Antibody Fv variants against Cupin 2, conserved barrel domain protein

The target is the bacterial Cupin 2, conserved barrel domain protein: MNATTFLDLAEQVTIPEDGTISRTLYQDSGLKVVVFGFAAGQELSEHTSSSPAIMHFIQGEAQVTLGTDRIDARPNTWVHMPAHLPHSIHAKTPVIMLLLLLKGSQ

The starting Fv, with its heavy chain (HC) and light chain (LC) each numbered sequentially: VH: EVQLVQSGAEVKKPGSSVKVSCKASGGTFSAARTSWVRQAPGQGLEWMGAIIPAFDSLNYAQKFQGRVTITADESTSTAYMELSSLRSEDTAVYYCARSFPYGIYIAYWGQGTLVTVSS VL: NFMLTQPHSVSESPGKTVTISCTRSSGSIGSRYVQWYQQRPGSAPTTVIYEDSKRLSGVPDRFSGSIDSSSNSASLTISGLKTEDEADYYCQSYDGLGGYAVFGGGTKLTVL

Co-folded model of the target and the binder:
Amino acid sequence: MNATTFLDLAEQVTIPEDGTISRTLYQDSGLKVVVFGFAAGQELSEHTSSSPAIMHFIQGEAQVTLGTDRIDARPNTWVHMPAHLPHSIHAKTPVIMLLLLLKGSQ
Amino acid sequence: EVQLVQSGAEVKKPGSSVKVSCKASGGTFSAARTSWVRQAPGQGLEWMGAIIPAFDSLNYAQKFQGRVTITADESTSTAYMELSSLRSEDTAVYYCARSFPYGIYIAYWGQGTLVTVSS
Amino acid sequence: NFMLTQPHSVSESPGKTVTISCTRSSGSIGSRYVQWYQQRPGSAPTTVIYEDSKRLSGVPDRFSGSIDSSSNSASLTISGLKTEDEADYYCQSYDGLGGYAVFGGGTKLTVL
Repeated sequence: MNATTFLDLAEQVTIPEDGTISRTLYQDSGLKVVVFGFAAGQELSEHTSSSPAIMHFIQGEAQVTLGTDRIDARPNTWVHMPAHLPHSIHAKTPVIMLLLLLKGSQ
Repeated sequence: EVQLVQSGAEVKKPGSSVKVSCKASGGTFSAARTSWVRQAPGQGLEWMGAIIPAFDSLNYAQKFQGRVTITADESTSTAYMELSSLRSEDTAVYYCARSFPYGIYIAYWGQGTLVTVSS
Repeated sequence: NFMLTQPHSVSESPGKTVTISCTRSSGSIGSRYVQWYQQRPGSAPTTVIYEDSKRLSGVPDRFSGSIDSSSNSASLTISGLKTEDEADYYCQSYDGLGGYAVFGGGTKLTVL
């Protein structure tokens, strides 16, 4: 078994001029790791996930809704979300965000 | 250029299920939102739900909650919609539709899949 | 939870201008962007307008979208009408946080 290493998460995506992209960096039966690049003004509309998740903001600023709460995310903002929590993201600037999906089953 | 190709027409009996596929080519699949929209004969467009594959995330219209299951396979760039406990009023053309990278707005539509539910 | 109301049908002659309205029942029309779709008979819908007034690539500039806050409505305006514009037109918007889409009932445009 070997470790998977990314020395600079921000280098793993290029934020598009317009739009949103993602790259899956690692995945196994217990964990999915995705990095997102949001152009300014891009939105991830309110939705839920079947898995608990962690969002970690690497670069930029975003408005984030978490159930009934709202936060202003910035670099190093870290969020744990239980499964099925409604959430949304609106990028105020270009944003790089790391997502960890914590899979409890197959 | 994004293209969405859906599976072929199906004839189903009441009480059964149908699973429609939507294969995307071109563009980003995992971060893009794929929506499912149906249209009964002579009727308007009705939104059923959506998935964002990278987030493993789902929204369902309340009308279909409990009967619809939307999934995606990132390795094949394919989204699926399964509707269970079919009734005659579920006879419709089912469309997949995908957001363009400029936002959450539907930019591309599949060709549609006719599902006929008859006794 | 809101509805988008469109006229059932409109008609106009080639070369003229038509406007199709889309009125929001509750909450402000300006709270979320409005999209417009064209559906020719027997065909899948295609996107014409997104973000209230932006044309999708390849859509002629004779198609325009606008918002009127005073009437709480969106409008699709088609100038220089052509016979190929004969289609059903749907407006669409999202709920407050953008998770759920709402379509208007559709408008049949006849070009006489």

All structures and binding effects here are computed, and none is measured.

The first design changes L to G at LC position 97, in CDR-L3. In summary, the prediction is a neutral change. Neither version can be placed reliably on the target, so contacts offer no explanation. The starting Fv remains the running best.

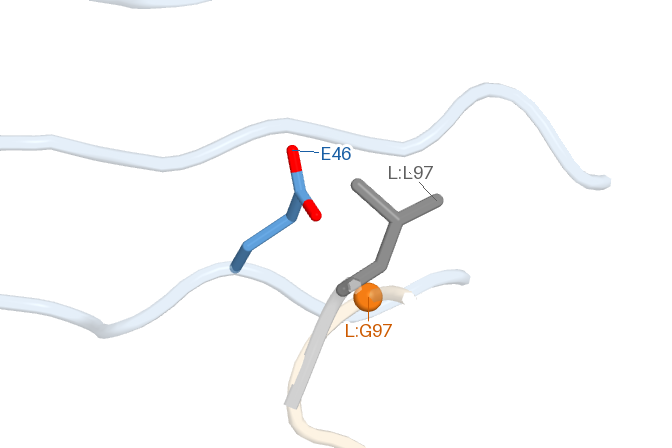
L to G at LC 97 near target E46, with the old binder laid onto the new pose, the old side chain gray, the new residue orange and the target blue. Each close-up shows one of several predicted models, with close polar atoms joined by dashes; the text goes by what most predictions agree on, which may be fewer bonds.

Once P to L is made at HC position 53, in CDR-H2, the predicted interaction is undermined. Proline restricts the backbone and may help shape this loop, but the binding geometry is uncertain with either residue.

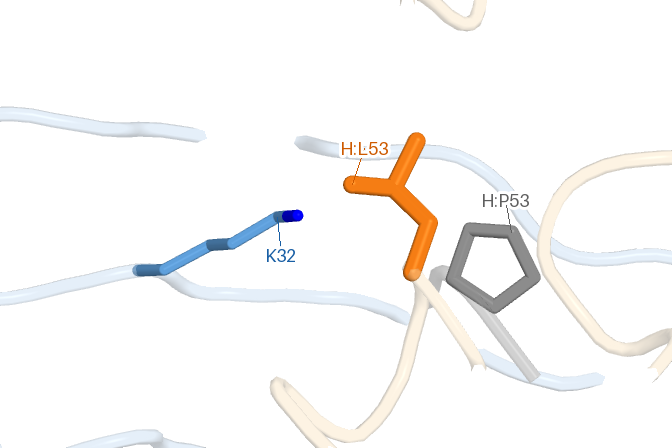
P to L at HC 53, with target K32.

The next design combines S to H at HC position 57 and L to N at HC position 58, in CDR-H2, with R to K at LC position 32, in CDR-L1. Its computed effect is unfavorable for binding. There is no dependable model of the complex, and no single mutation can be blamed.

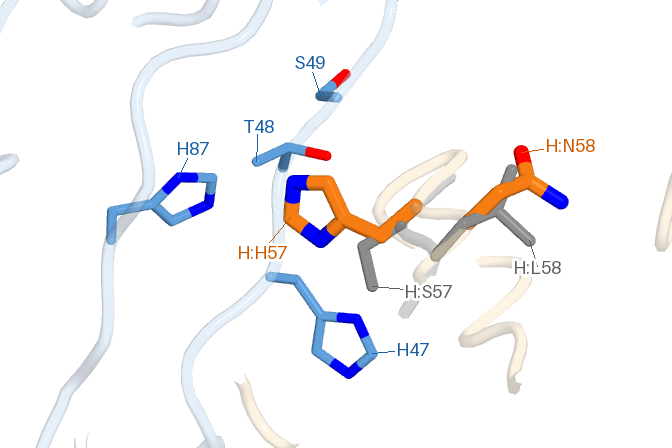
S to H at HC 57 and L to N at HC 58, with target H47, T48, S49 and H87.

For this binder, F to Y at HC position 55, R to L at LC position 32 and L to F at LC position 97 are together predicted to hinder binding. They add a hydroxyl, remove a charge and introduce a ring, but where these groups would meet the target is unresolved.

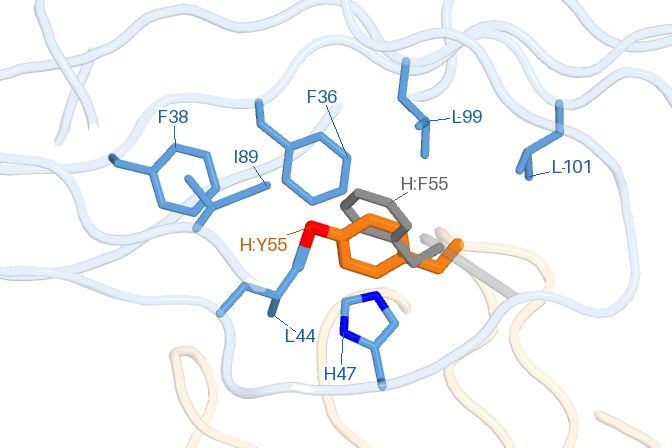
F to Y at HC 55, with target residues including F36, L44, H47 and L99.

Applied to the running best, A to S at HC positions 31 and 32, in CDR-H1, plus L to G at LC position 97 is expected to disfavor binding. The LC mutation is neutral alone, which points to the more polar serines, though the placement is too uncertain to say why.

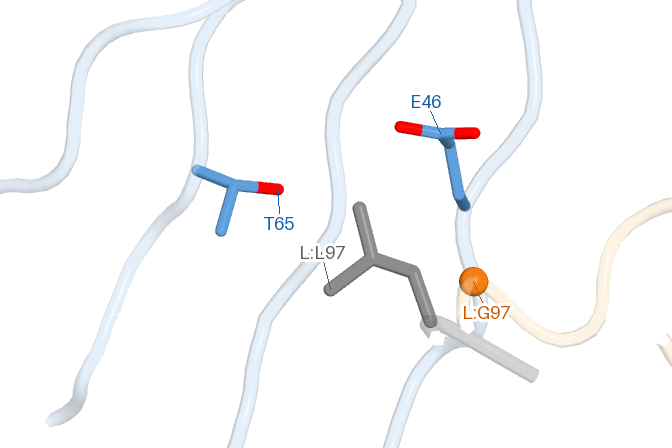
L to G at LC 97, with target E46 and T65.

For I to W at HC position 52, A to L at HC position 54 and L to G at LC position 97, the prediction is a large improvement. The Fv now takes a well-defined position. HC W52 rests against target L44 and H47, while HC L54 lies on target strand residues V34 and F36 and hydrogen-bonds through its backbone to target K32. LC G97 forms a backbone-to-backbone hydrogen bond with target H47.

The larger CDR-H2 side chains plausibly cover a hydrophobic surface that the smaller ones cannot. Their separate shares are unknown, and the glycine, neutral alone, may contribute in their company. All three mutations carry forward into the new running best.

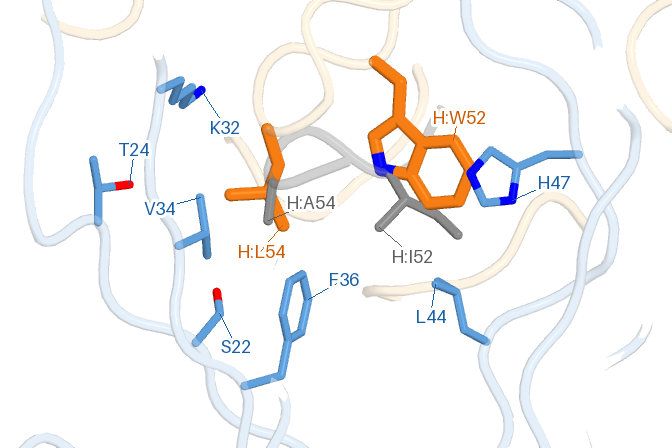
A to L at HC 54 and I to W at HC 52, with target residues including K32, V34, F36, L44 and H47.

Once W to Q at HC position 52, L to Q at HC position 54 and Y to F at HC position 102 are made, the predicted interaction is severely undermined. In the running best, HC Y102 of CDR-H3 lies against target T20, I21, S22 and F36 and hydrogen-bonds to S22 and the S45 backbone. The variant has no reliable placement at all. Polar glutamines probably suit the hydrophobic surface under CDR-H2 poorly, although this design does not separate the mutations.

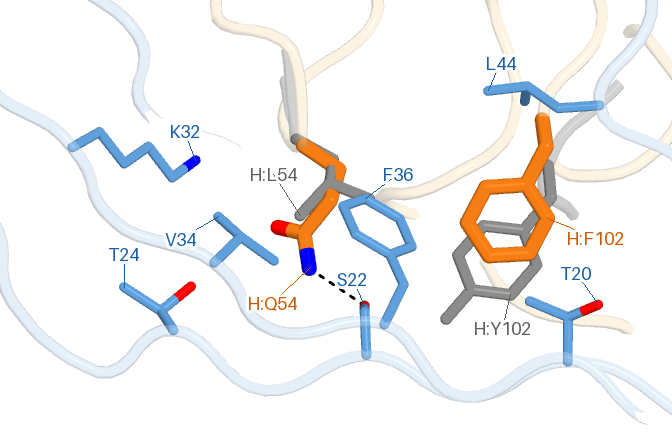
Y to F at HC 102 and L to Q at HC 54, with target residues including T20, S22, V34 and F36.

G to T at HC position 103, in CDR-H3, has a computed effect that is favorable for binding. Glycine only grazes target S45, and threonine only grazes target E43 and S45, so contacts explain little. A branched residue may steady the loop where glycine leaves it flexible. HC T103 joins the running best.

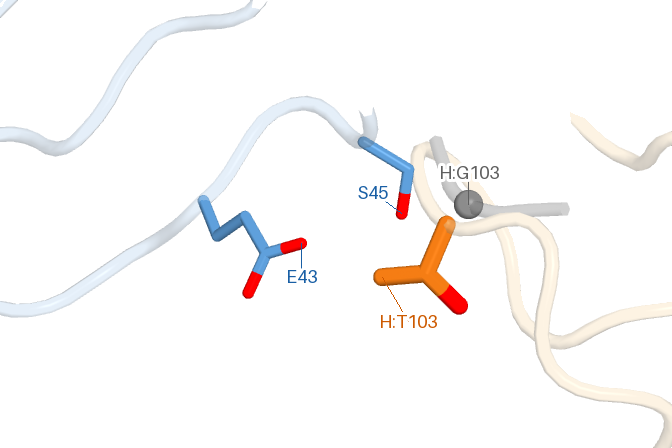
G to T at HC 103, with target E43 and S45.

For this binder, D to S at HC position 56 is predicted to hinder binding. The aspartate forms a salt bridge with target K32 and rests against target L101. Serine keeps the backbone hydrogen bond to target S50 but loses those other contacts, suggesting that a negative charge beside the lysine is useful.

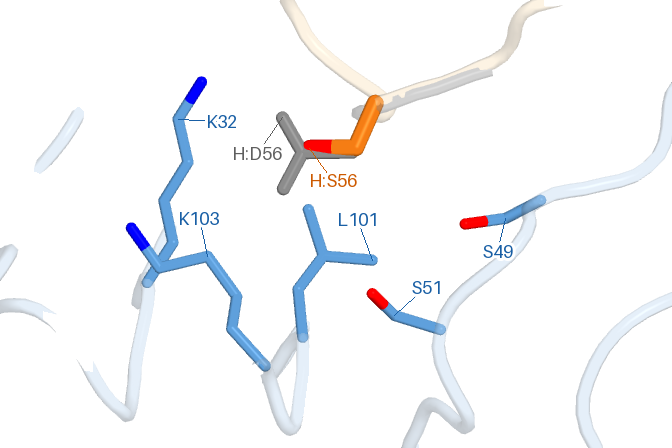
D to S at HC 56, with target K32, S49, S51, L101 and K103.

Applied to the running best, Y to Q at HC position 102 is expected to strongly disfavor binding. Glutamine retains the backbone bond with target S45, still meets target T20 and F36, and reaches L44. It gives up the packing against target I21 and S22 and the hydrogen bonds to S22. A narrow, flexible amide is probably a poor substitute for a broad ring on this strand surface.

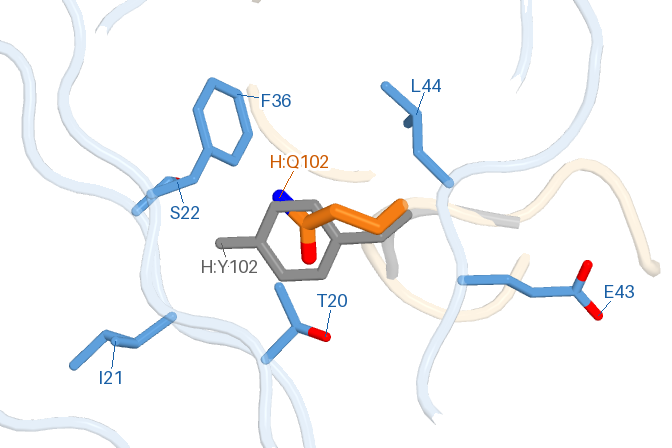
Y to Q at HC 102, with target T20, I21, S22, F36, E43 and L44.

For L to I at HC position 54, F to D at HC position 55 and G to A at LC position 98, the prediction is a setback. HC I54 keeps target F36 but loses V34 and the backbone bond to K32. HC F55 sits among target F36, L44, H47 and L99; aspartate keeps only H47 of these, hydrogen-bonding to it, and also touches L101. LC 98 just brushes target T48 either way.

Elsewhere, HC E74 gains a salt bridge with target K32, and HC Y102 reaches target L44. These gains apparently fail to offset the lost packing and the likely cost of a charge in nonpolar surroundings.

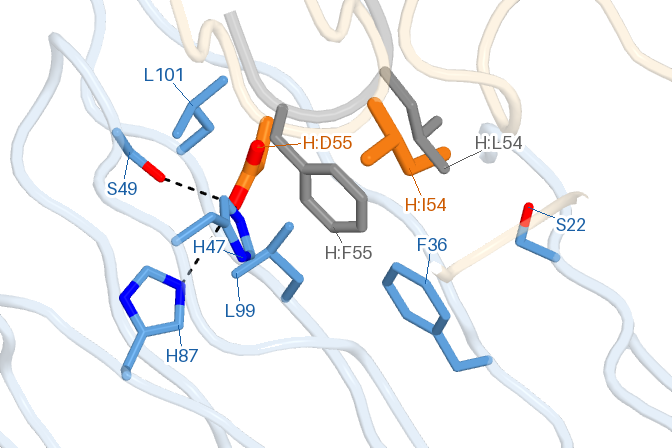
F to D at HC 55 and L to I at HC 54, with target residues including F36, H47, L99 and L101.

Once D to A at HC position 56, N to G at HC position 59 and Y to L at HC position 105 are made, the modelled interaction is greatly weakened. HC A56 holds target S50 through its backbone but lacks the K32 salt bridge and L101 contact. The hydrogen bonds from HC N59 to target T48 and from HC Y105 to target E43 disappear. So do the backbone bonds from HC L54 to target K32 and from HC Y102 to target S45, suggesting that the combined losses loosen neighboring parts of the interface.

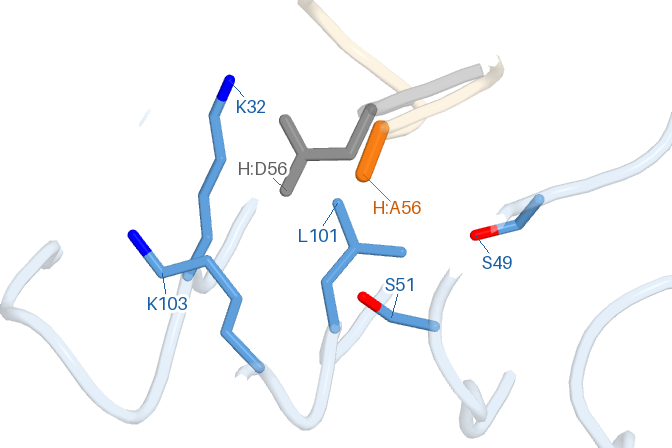
D to A at HC 56, with target K32, S49, S51, L101 and K103.

Pairing F to L at HC position 55 with Y to F at HC position 102 has a favorable computed effect on binding. HC L55 keeps target L44, H47 and the backbone bond to S49, while letting go of F36 and L99. HC F102 loses the hydrogen bonds to target S22, but retains the tyrosine's packing and backbone bond and adds target L44. HC D56 gains a hydrogen bond to target S51.

Set beside the glutamine result, this suggests that the ring matters more than the hydroxyl at HC 102. Neither mutation is tested alone, and both carry forward into the running best.

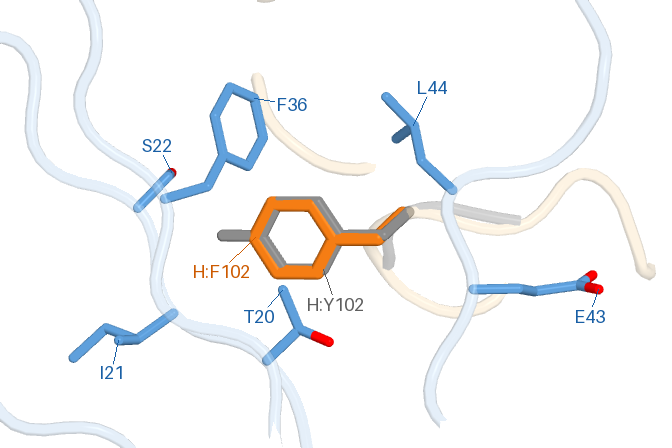
Y to F at HC 102, with target T20, I21, S22, F36, E43 and L44.

For this binder, Y to Q at LC position 33, in CDR-L1, is predicted to be binding-neutral. The tyrosine only skims target E43, and glutamine makes no lasting contact, so little seems to be at stake. LC E51 comes near the similarly charged target E43 without an evident net cost. The running best is unchanged.

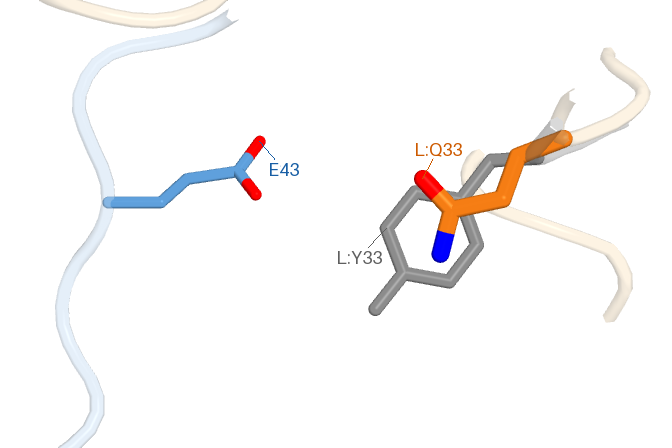
Y to Q at LC 33, with target E43.

Applied to the running best, W to Y at HC position 52, L to V at HC position 55 and Y to F at LC position 33 are expected to strongly disfavor binding. HC Y52 loses target H47 and hardly reaches L44. HC V55 keeps target H47 and the S49 bond but loses L44, and LC F33 loses a marginal contact with target E43.

HC L54 picks up target S22, but HC D56 loses its salt bridge to target K32 and a backbone bond to S50, and LC E51 again approaches target E43. The smaller CDR-H2 side chains may underfill the surface around target L44 and let the loop shift.

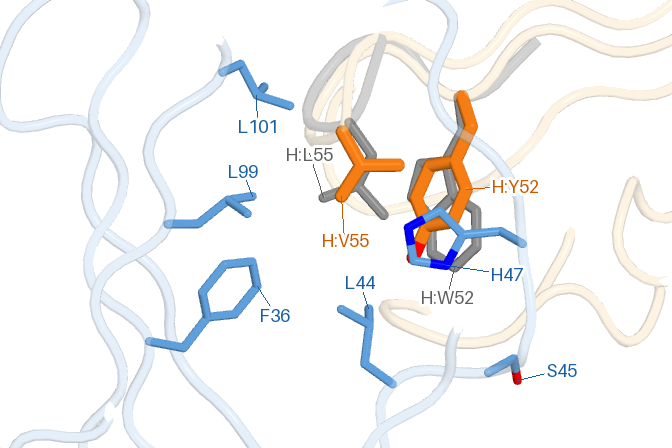
L to V at HC 55 and W to Y at HC 52, with target residues including F36, L44 and H47.

For Y to N at HC position 105, in CDR-H3, the prediction is a neutral change. Asparagine drops the tyrosine's hydrogen bond to target E43 and finds no stable replacement, so that bond appears dispensable. The running best keeps the tyrosine.

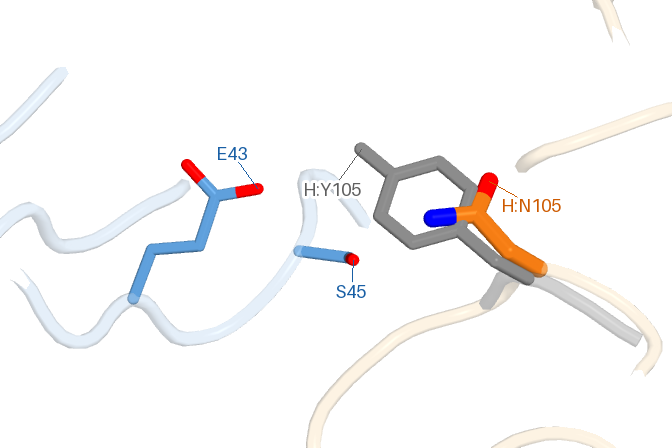
Y to N at HC 105, with target E43 and S45.

The best design overall, with a confidently modelled interface and far better predicted binding than the start: VH: EVQLVQSGAEVKKPGSSVKVSCKASGGTFSAARTSWVRQAPGQGLEWMGAIWPLLDSLNYAQKFQGRVTITADESTSTAYMELSSLRSEDTAVYYCARSFPFTIYIAYWGQGTLVTVSS VL: NFMLTQPHSVSESPGKTVTISCTRSSGSIGSRYVQWYQQRPGSAPTTVIYEDSKRLSGVPDRFSGSIDSSSNSASLTISGLKTEDEADYYCQSYDGGGGYAVFGGGTKLTVL

It carries I to W at HC 52, A to L at HC 54, F to L at HC 55, Y to F at HC 102, G to T at HC 103 and L to G at LC 97.

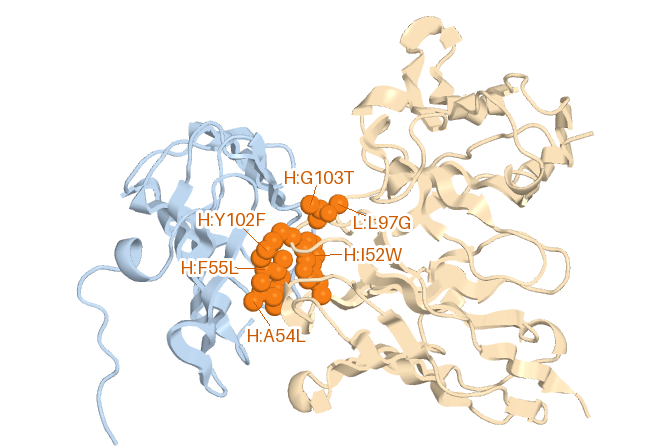
The whole final complex, with the target pale blue, the binder pale orange and the side chains that differ from the start as orange spheres.

Against this target, the predictions favor a hydrophobic center built from CDR-H2 and CDR-H3. Tryptophan at HC 52 and leucine at HC 55 cover target L44 and H47, leucine at HC 54 covers target V34 and F36, and an aromatic ring at HC 102 lies across target T20 to S22 and F36. Around this center, they favor aspartate at HC 56 opposite target K32, proline over leucine at HC 53 and threonine over glycine at HC 103. The best model also holds the target's loop through hydrogen bonds from HC S57 and N59 to T48 and from LC G97 to H47, plus a salt bridge from LC R32 to E46, though the separate value of these contacts is untested.

LC 33 and HC 105 tolerate the amide side chains tried there. The predictions argue against removing the charge at HC 56 or the ring at HC 102 and, on the evidence of combined mutations, against polar or smaller replacements for HC W52, L54 and L55.